The target is the toxin HicA from Actinomycetota, possibly a single domain of it.

Target sequence: MTKQKAIIKALRKAAKARNMPFEQAPRKGGNHDIWLLDGKMIVIPRHKEIPELTTASIYKQAAEKLGKDWWK

Starting binder, a nanobody, with both chains numbered sequentially: QVQLQESGGGLVQAGGSLRLSCAASGRTFSIDFMGWFRQAPGKEREFVAAIDVRDGATYDADSVKGRFAISRDNAKNTVYLQMNSLKPEDTAVYYCAALELPAPGSAAPAKYYWGQGTQVTVSS

Predicted starting complex, target first:
């Protein structure tokens, strides 16, 4: 399990290092947060703890912008 | 495996309204989110709005908050973007997008599908 806060922190840090905008889309309802990474939607479940396979999926979704294996 | 067809674009005076439609076909059961992006000449494509097709949650960009509303027709696999109080800066090609999240227990990345785009032009 990985904390949602840690996932967001990792994405923000990597986006900043690459001069990419990283901002949350305002949400109305639901069980997911959407973050915009240089215009790309990154969907993150609204839970304190995220399963490891889901965490890997989120990091891979961001890899188009941040590079292959950017989280390693 | 998912096709998206936009319609409803056109020319409108500032302060006017338009409603965009996007019909999804193909393997639509796999789609988790549908939404709209736009691209103005010389600019990058930017997020406008999205709807979670499972639970109806909606998401808007700050630039369109209070003016645009996304909605969905459950029976038709169709989403709409109601655009009110249009401004010249809303002029862009509007693209429908669909997002397929990976299956539970999969680390695969989410997958995007894109429509061909529809032009919206707002004259002053």
């Amino acid at each position: 399990m990985t904390k949602q806060k840690a996932i967001i922190k990792a994405l923000r840090k990597a986006a900043k290092a690459r001069n990419m905008p990283f901002e949350q889309a305002p949400r109305k309802g639901g069980n997911h947060d959407i973050w915009l990474l240089d215009g790309k939607m990154i969907v993150i479940p609204r839970h304190k703890e995220i399963p490891e396979l889901t965490t890997a999926s989120i990091y891979k979704q961001a890899a188009e912008k941040l590079g292959k294996d950017w989280w390693k | 495996q998912v096709q998206l067809q936009e319609s409803g674009g056109g020319l409108v005076q500032a302060g006017g309204s338009l409603r965009l439609s996007c019909a999804a076909s193909g393997r639509t059961f796999s789609i988790d989110f549908m939404g709209w992006f736009r691209q103005a000449p010389g600019k990058e494509r930017e997020f406008v709005a999205a709807i979670d097709v499972r639970d109806g949650a909606t998401y808007d960009a700050d630039s369109v908050k209070g003016r645009f509303a996304i909605s969905r027709d459950n029976a038709k696999n169709t989403v709409y973007l109601q655009m009110n109080s249009l401004k010249p800066e809303d002029t862009a090609v509007y693209y429908c997008a669909a997002l397929e999240l990976p299956a539970p227990g999969s680390a695969a990345p989410a997958k995007y599908y894109w429509g061909q785009g529809t032009q919206v032009t707002v004259s002053s």

Structures and binding outcomes alike are computed by a model here, and none has been measured in an experiment.

The first candidate carries the mutation F33->A, and it is predicted to weaken binding strongly. F33 sits in CDR1, the first of the binder's three variable loops. In the parent, its aromatic ring packs against H32, I34, M41 and V43, all on the target's strands. Alanine keeps only a small stub of that side chain, and the model finds no placement for it that can be trusted. The likely reason is the loss of a large hydrophobic surface. The starting design remains the parent.

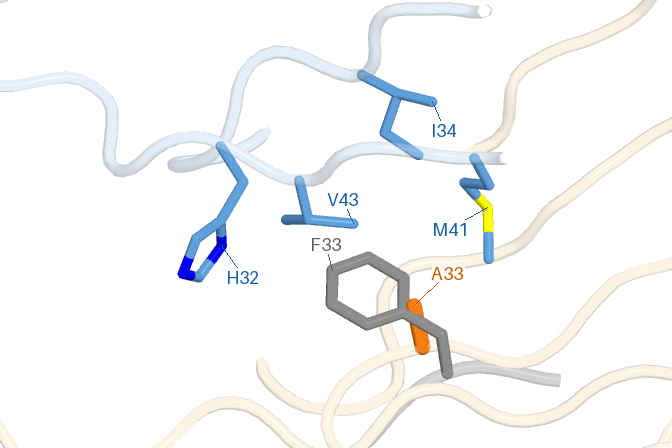
Close-up of F33->A, with the old side chain in gray, the new one in orange, and target residues H32, I34, M41 and V43 in blue. These views use one predicted model apiece and draw its polar contacts as dashes; the text follows the consensus of the predictions, so the two can differ.

Next comes Y59->Q, in CDR2, and the predicted effect is negative. The parent's Y59 does two jobs: its ring packs on the target's R27 and I34, and its side chain hydrogen-bonds to the backbone of H32. Glutamine is polar and could still form hydrogen bonds, but it has no ring. Its modelled position is too uncertain to say which contacts survive. Losing the aromatic surface probably matters here. The parent is unchanged.

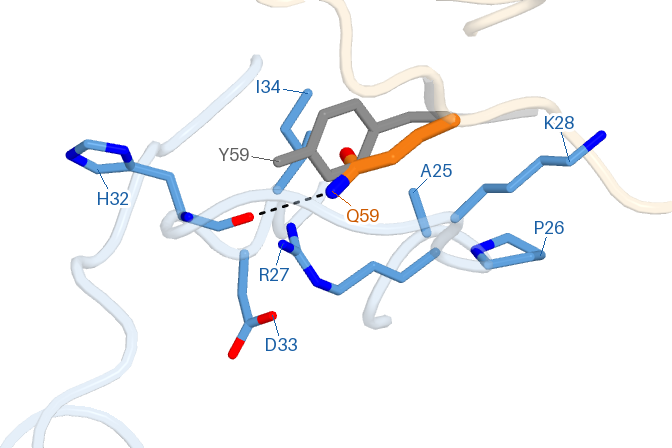
Close-up of Y59->Q, with target residues A25, P26, R27, K28, H32, D33 and I34.

The mutation A57->Y, also in CDR2, is predicted to make the nanobody bind worse. A57 is a small residue resting on G29 in a target loop. Tyrosine reaches both G29 and G30, and elsewhere the binder's L99 gains packing on V43. In exchange, F37 loses its packing on M41, and T58 loses a backbone-to-backbone hydrogen bond with K28. A plausible reading is that the bulky ring disturbs its neighbors more than its added contact repays. The parent stays as it was.

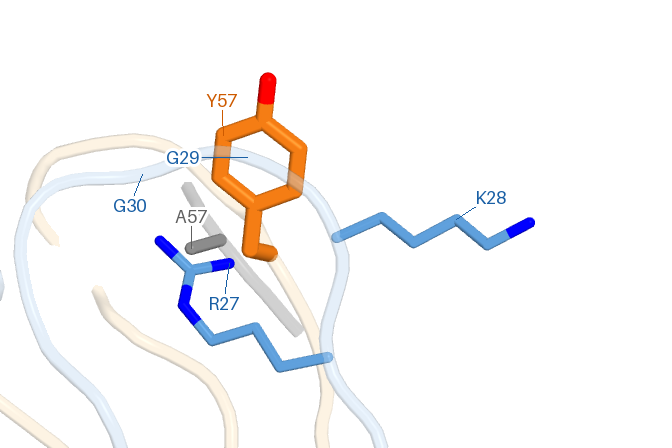
Close-up of A57->Y, with target residues R27, K28, G29 and G30.

With Y59->F, predicted binding is about the same as the parent's. This mutation keeps the ring and removes the hydroxyl, so the side chain can no longer hydrogen-bond to the backbone of H32. However, the model also places the whole binder differently. F59 now packs on the target's own A56, Y59, K60 and W71 instead of R27 and I34. Because the pose changes, this result cannot show what the hydroxyl is worth in the original arrangement. The mutation is not carried forward.

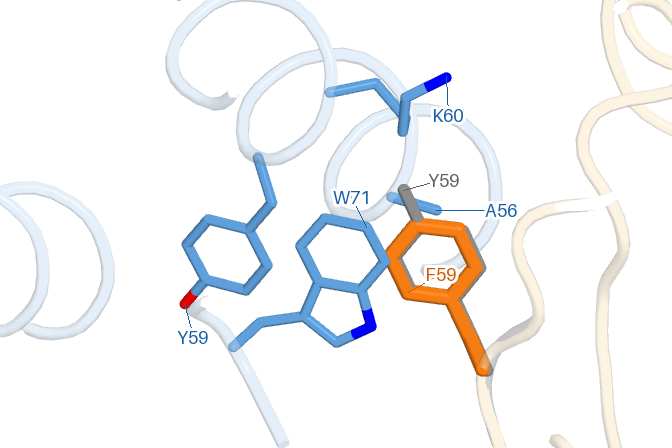
Close-up of Y59->F, with the old binder laid onto the new pose and target residues A56, Y59, K60 and W71 shown.

In CDR3, the longest variable loop, L101->W is predicted to weaken binding. The parent's leucine packs on V43, a hydrophobic residue on a target strand. Tryptophan is also hydrophobic but much larger, and the model cannot place it with confidence. Its size may be the problem, though the uncertain pose leaves that open. L101 is kept.

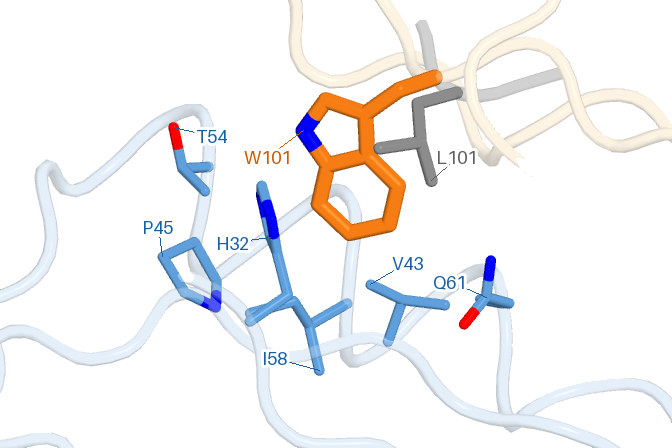
Close-up of L101->W, with target residues H32, V43, P45, T54, I58 and Q61.

The candidate with Y112->Q, near the end of CDR3, is predicted to bind better than the parent. Y112 begins with a side-chain hydrogen bond to the backbone of M41. Q112 gives that up and makes only slight contact with K40 and M41. Around it, F33 and F47 stop packing on M41, while L99 starts packing on V43. On a simple count of contacts this looks like a loss, so the listed contacts do not explain the gain. Q112 is carried forward, and the design containing it becomes the new parent.

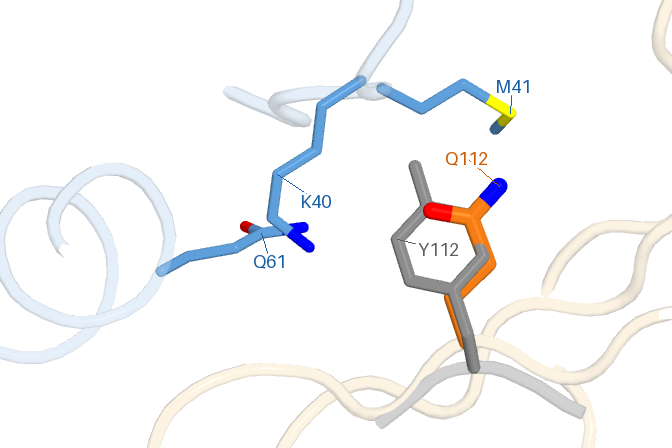
Close-up of Y112->Q, with target residues K40, M41 and Q61.

P109->D, in CDR3, has a negative predicted effect. In the parent, P109 packs on K60 and Q61 of a target helix. Aspartate brings a negative charge close to the positively charged K60, which sounds attractive, yet it only grazes that lysine and loses Q61. A107 does gain a hydrogen bond from its backbone to K60. The lost packing probably outweighs any benefit from the opposite charge. The parent keeps P109.

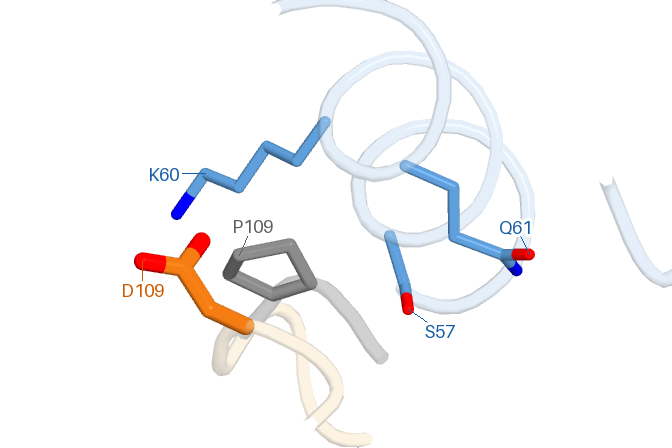
Close-up of P109->D, with target residues S57, K60 and Q61.

L101->Y returns to the leucine position, and it is predicted to bind far worse than the parent. Tyrosine still packs on V43, just as leucine does, so the recorded contact does not explain the size of the drop. Tyrosine is larger and more polar than leucine, and either property may suit this spot poorly. Touching the right target residue is not enough by itself. L101 remains in place.

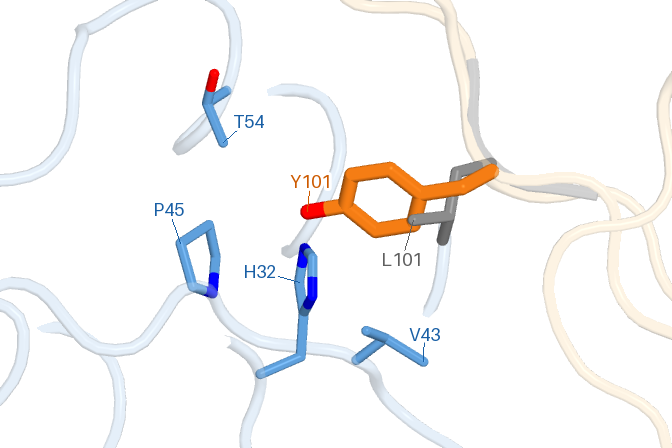
Close-up of L101->Y, with target residues H32, V43, P45 and T54.

For Y59->L, the model predicts much weaker binding. Leucine is hydrophobic and still packs on R27 and I34, even adding A25. But it is not aromatic, and it cannot replace the side-chain hydrogen bond to the backbone of H32. Nearby, F33 loses its packing on H32, and D60 loses a backbone-to-backbone hydrogen bond with P26. A new salt bridge between the binder's D52 and the target's R27 does not rescue the candidate. Greasy contact alone seems a poor substitute for tyrosine here. The parent does not change.

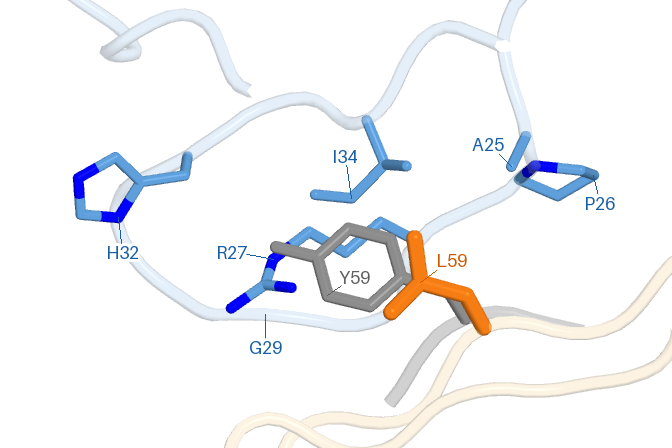
Close-up of Y59->L, with target residues A25, P26, R27, G29, H32 and I34.

L101->S is predicted to bind worse. Serine is small and polar, and it keeps no lasting contact with the target, so the packing on V43 disappears. The simplest inference is that a hydrophobic patch on the target loses its hydrophobic partner. The parent retains leucine.

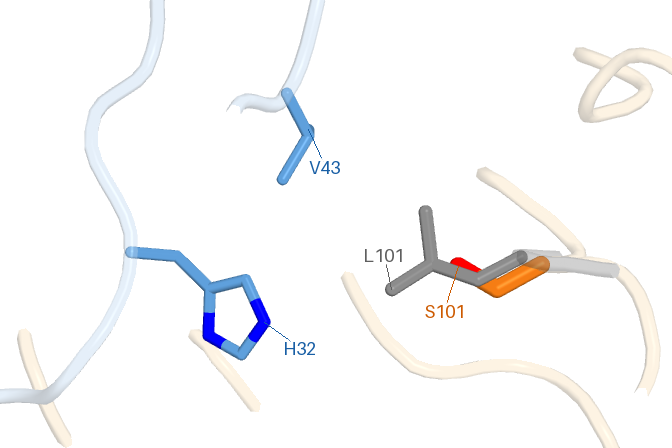
Close-up of L101->S, with target residues H32 and V43.

D52->N, in CDR2, is predicted to strengthen binding. The mutation removes a negative charge while keeping the side chain about the same size. Before and after, residue 52 makes only slight contact with the target's H32, and no other contact change is recorded. The contacts therefore give no reason for the improvement. The change of charge is the clearest chemical difference, but how it helps remains unknown. N52 joins Q112 in the new parent.

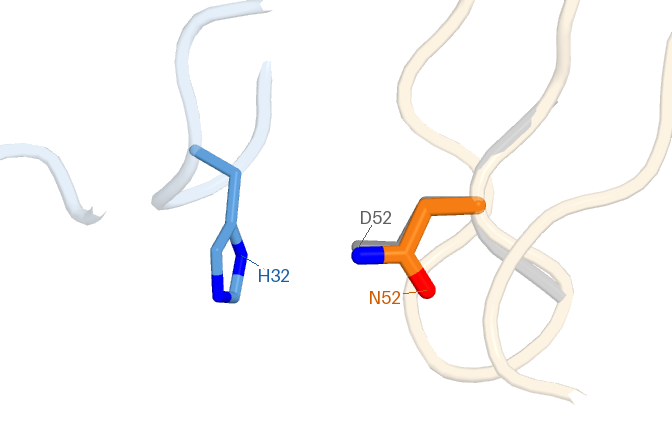
Close-up of D52->N, with target residue H32.

L101->A has a negative predicted effect. Alanine is hydrophobic like leucine but much shorter, and it no longer holds a steady contact with V43. Elsewhere, the side chain of Q112 gains a hydrogen bond to the backbone of M41, which does not make up the difference. The likely lesson is that hydrophobic character needs enough length to reach the target. Leucine stays.

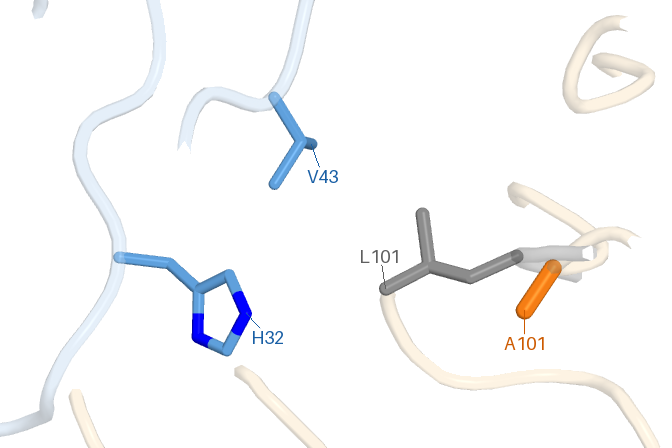
Close-up of L101->A, with target residues H32 and V43.

The mutation Y59->S is predicted to weaken binding greatly. In the current parent, Y59 packs on A25, R27 and I34 and still hydrogen-bonds to the backbone of H32. Serine loses all of this and forms a different side-chain hydrogen bond, to the backbone of P26. D60 also loses its backbone-to-backbone hydrogen bond with P26. One small polar contact probably cannot replace the broad surface of the ring. The parent keeps Y59.

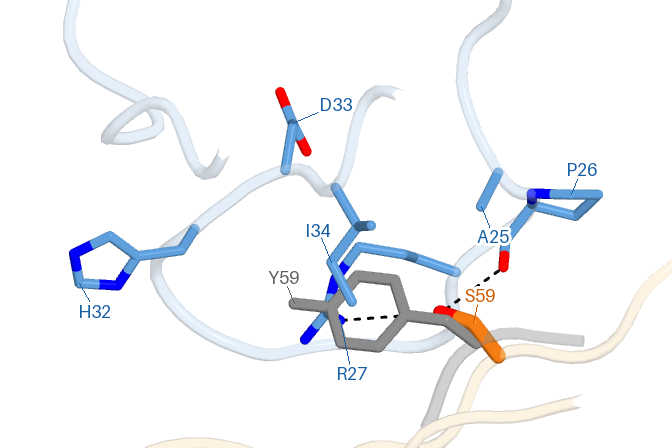
Close-up of Y59->S, with target residues A25, P26, R27, H32, D33 and I34.

A107->L, in CDR3, is predicted to bind far worse. A107 packs on L53 of a target helix, and the larger leucine packs there too. F47 even gains packing on M41. Nothing in these contacts accounts for so large a drop, although the extra bulk may fit poorly where alanine was accepted. The small residue is retained.

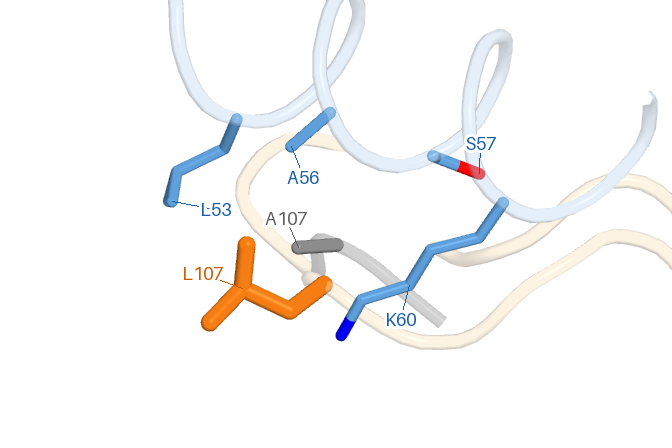
Close-up of A107->L, with target residues L53, A56, S57 and K60.

Y59->K brings another large predicted loss of binding. Lysine is long, flexible and positively charged, and it has no ring to replace the tyrosine. The model gives it no dependable position, so its contacts cannot be read. One reasonable concern is its charge, since the parent's tyrosine packs beside the target's R27, which is also positive. The parent is unchanged.

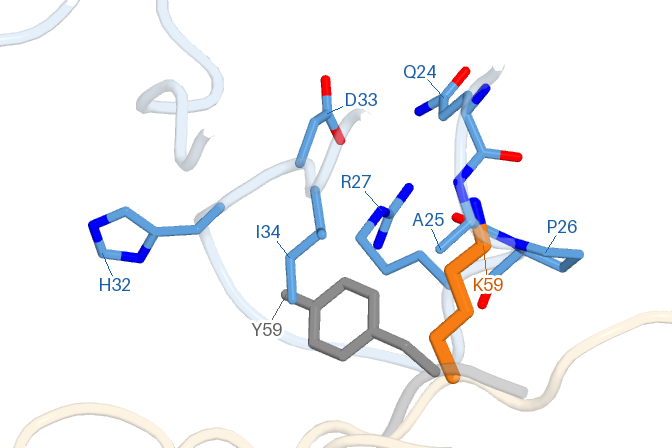
Close-up of Y59->K, with the variant laid onto the earlier design's pose and target residues Q24, A25, P26, R27, H32, D33 and I34 shown.

A110->D, in CDR3, leaves predicted binding about level with the parent. Both alanine and aspartate pack on Q61 of the target helix. Other contacts shift: F47 gains M41, Y59 gains H32, and A107 gains a backbone hydrogen bond to K60, while L99 loses V43. These gains and the loss may roughly cancel. The mutation is not carried forward.

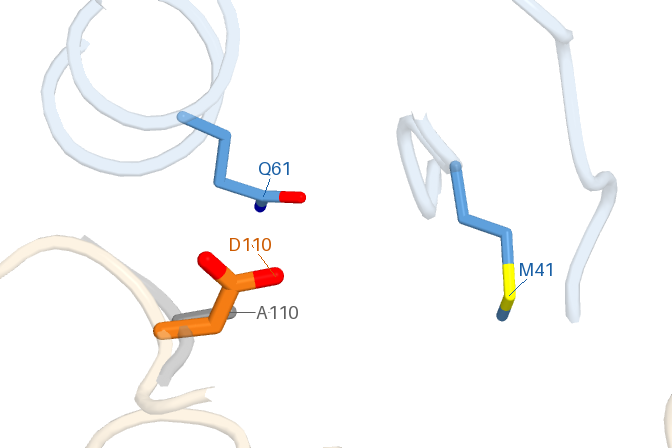
Close-up of A110->D, with target residues M41 and Q61.

P102->A, also in CDR3, is predicted to make little difference. Proline only brushes against S57 on the target helix, and alanine does the same. With so little contact to gain or lose, a flat result is unsurprising. P102 stays in the parent.

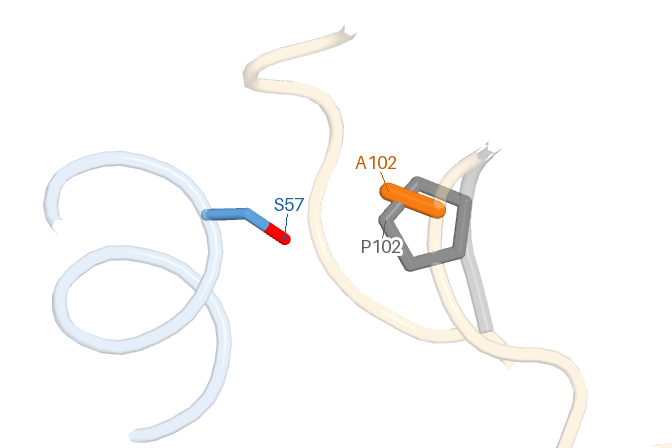
Close-up of P102->A, with target residue S57.

The best design overall is therefore the parent carrying Y112->Q/D52->N, which is predicted to bind far better than the starting nanobody.

Final binder sequence: QVQLQESGGGLVQAGGSLRLSCAASGRTFSIDFMGWFRQAPGKEREFVAAINVRDGATYDADSVKGRFAISRDNAKNTVYLQMNSLKPEDTAVYYCAALELPAPGSAAPAKQYWGQGTQVTVSS

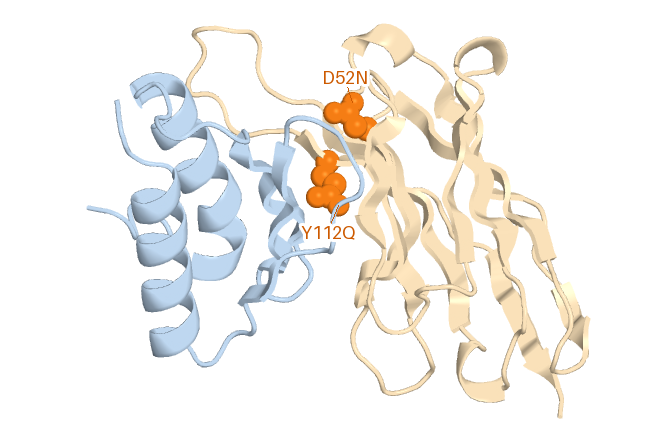
The whole final complex, with the target in pale blue, the binder in pale orange, and the side chains that differ from the start as orange spheres.

For this target, the predictions favor a binder that covers the hydrophobic strand residues and the neighboring loop with well-matched side chains. At position 33, they favor phenylalanine over alanine, consistent with a need for a large hydrophobic surface against H32, I34 and V43. At position 59, tyrosine is the safest choice: glutamine, leucine, serine and lysine are all predicted to do worse. Phenylalanine holds level, but only in a different pose, so the ring looks valuable while the hydroxyl's worth stays unsettled.

Position 101 favors leucine, a mid-sized hydrophobic side chain facing V43. Alanine and serine lose that contact, and tryptophan and tyrosine also fare worse, so neither shrinking it nor swapping in a large ring is favored. Small residues are favored at 57, beside G29, and at 107, beside L53, though only one larger replacement was tried at each. Proline is preferred to aspartate at 109, near K60, which warns against adding a charge merely because an opposite one is nearby. Positions 110 and 102 appear more tolerant of the single changes tried there.

Glutamine at 112 and asparagine at 52 are each predicted to help, but their contacts do not reveal why. They are best treated as useful results for this binder, not general rules. Above all, the predictions advise against judging a mutation by its contact count: some candidates keep or gain contacts and still fall behind, while Q112 improves on the parent despite losing several.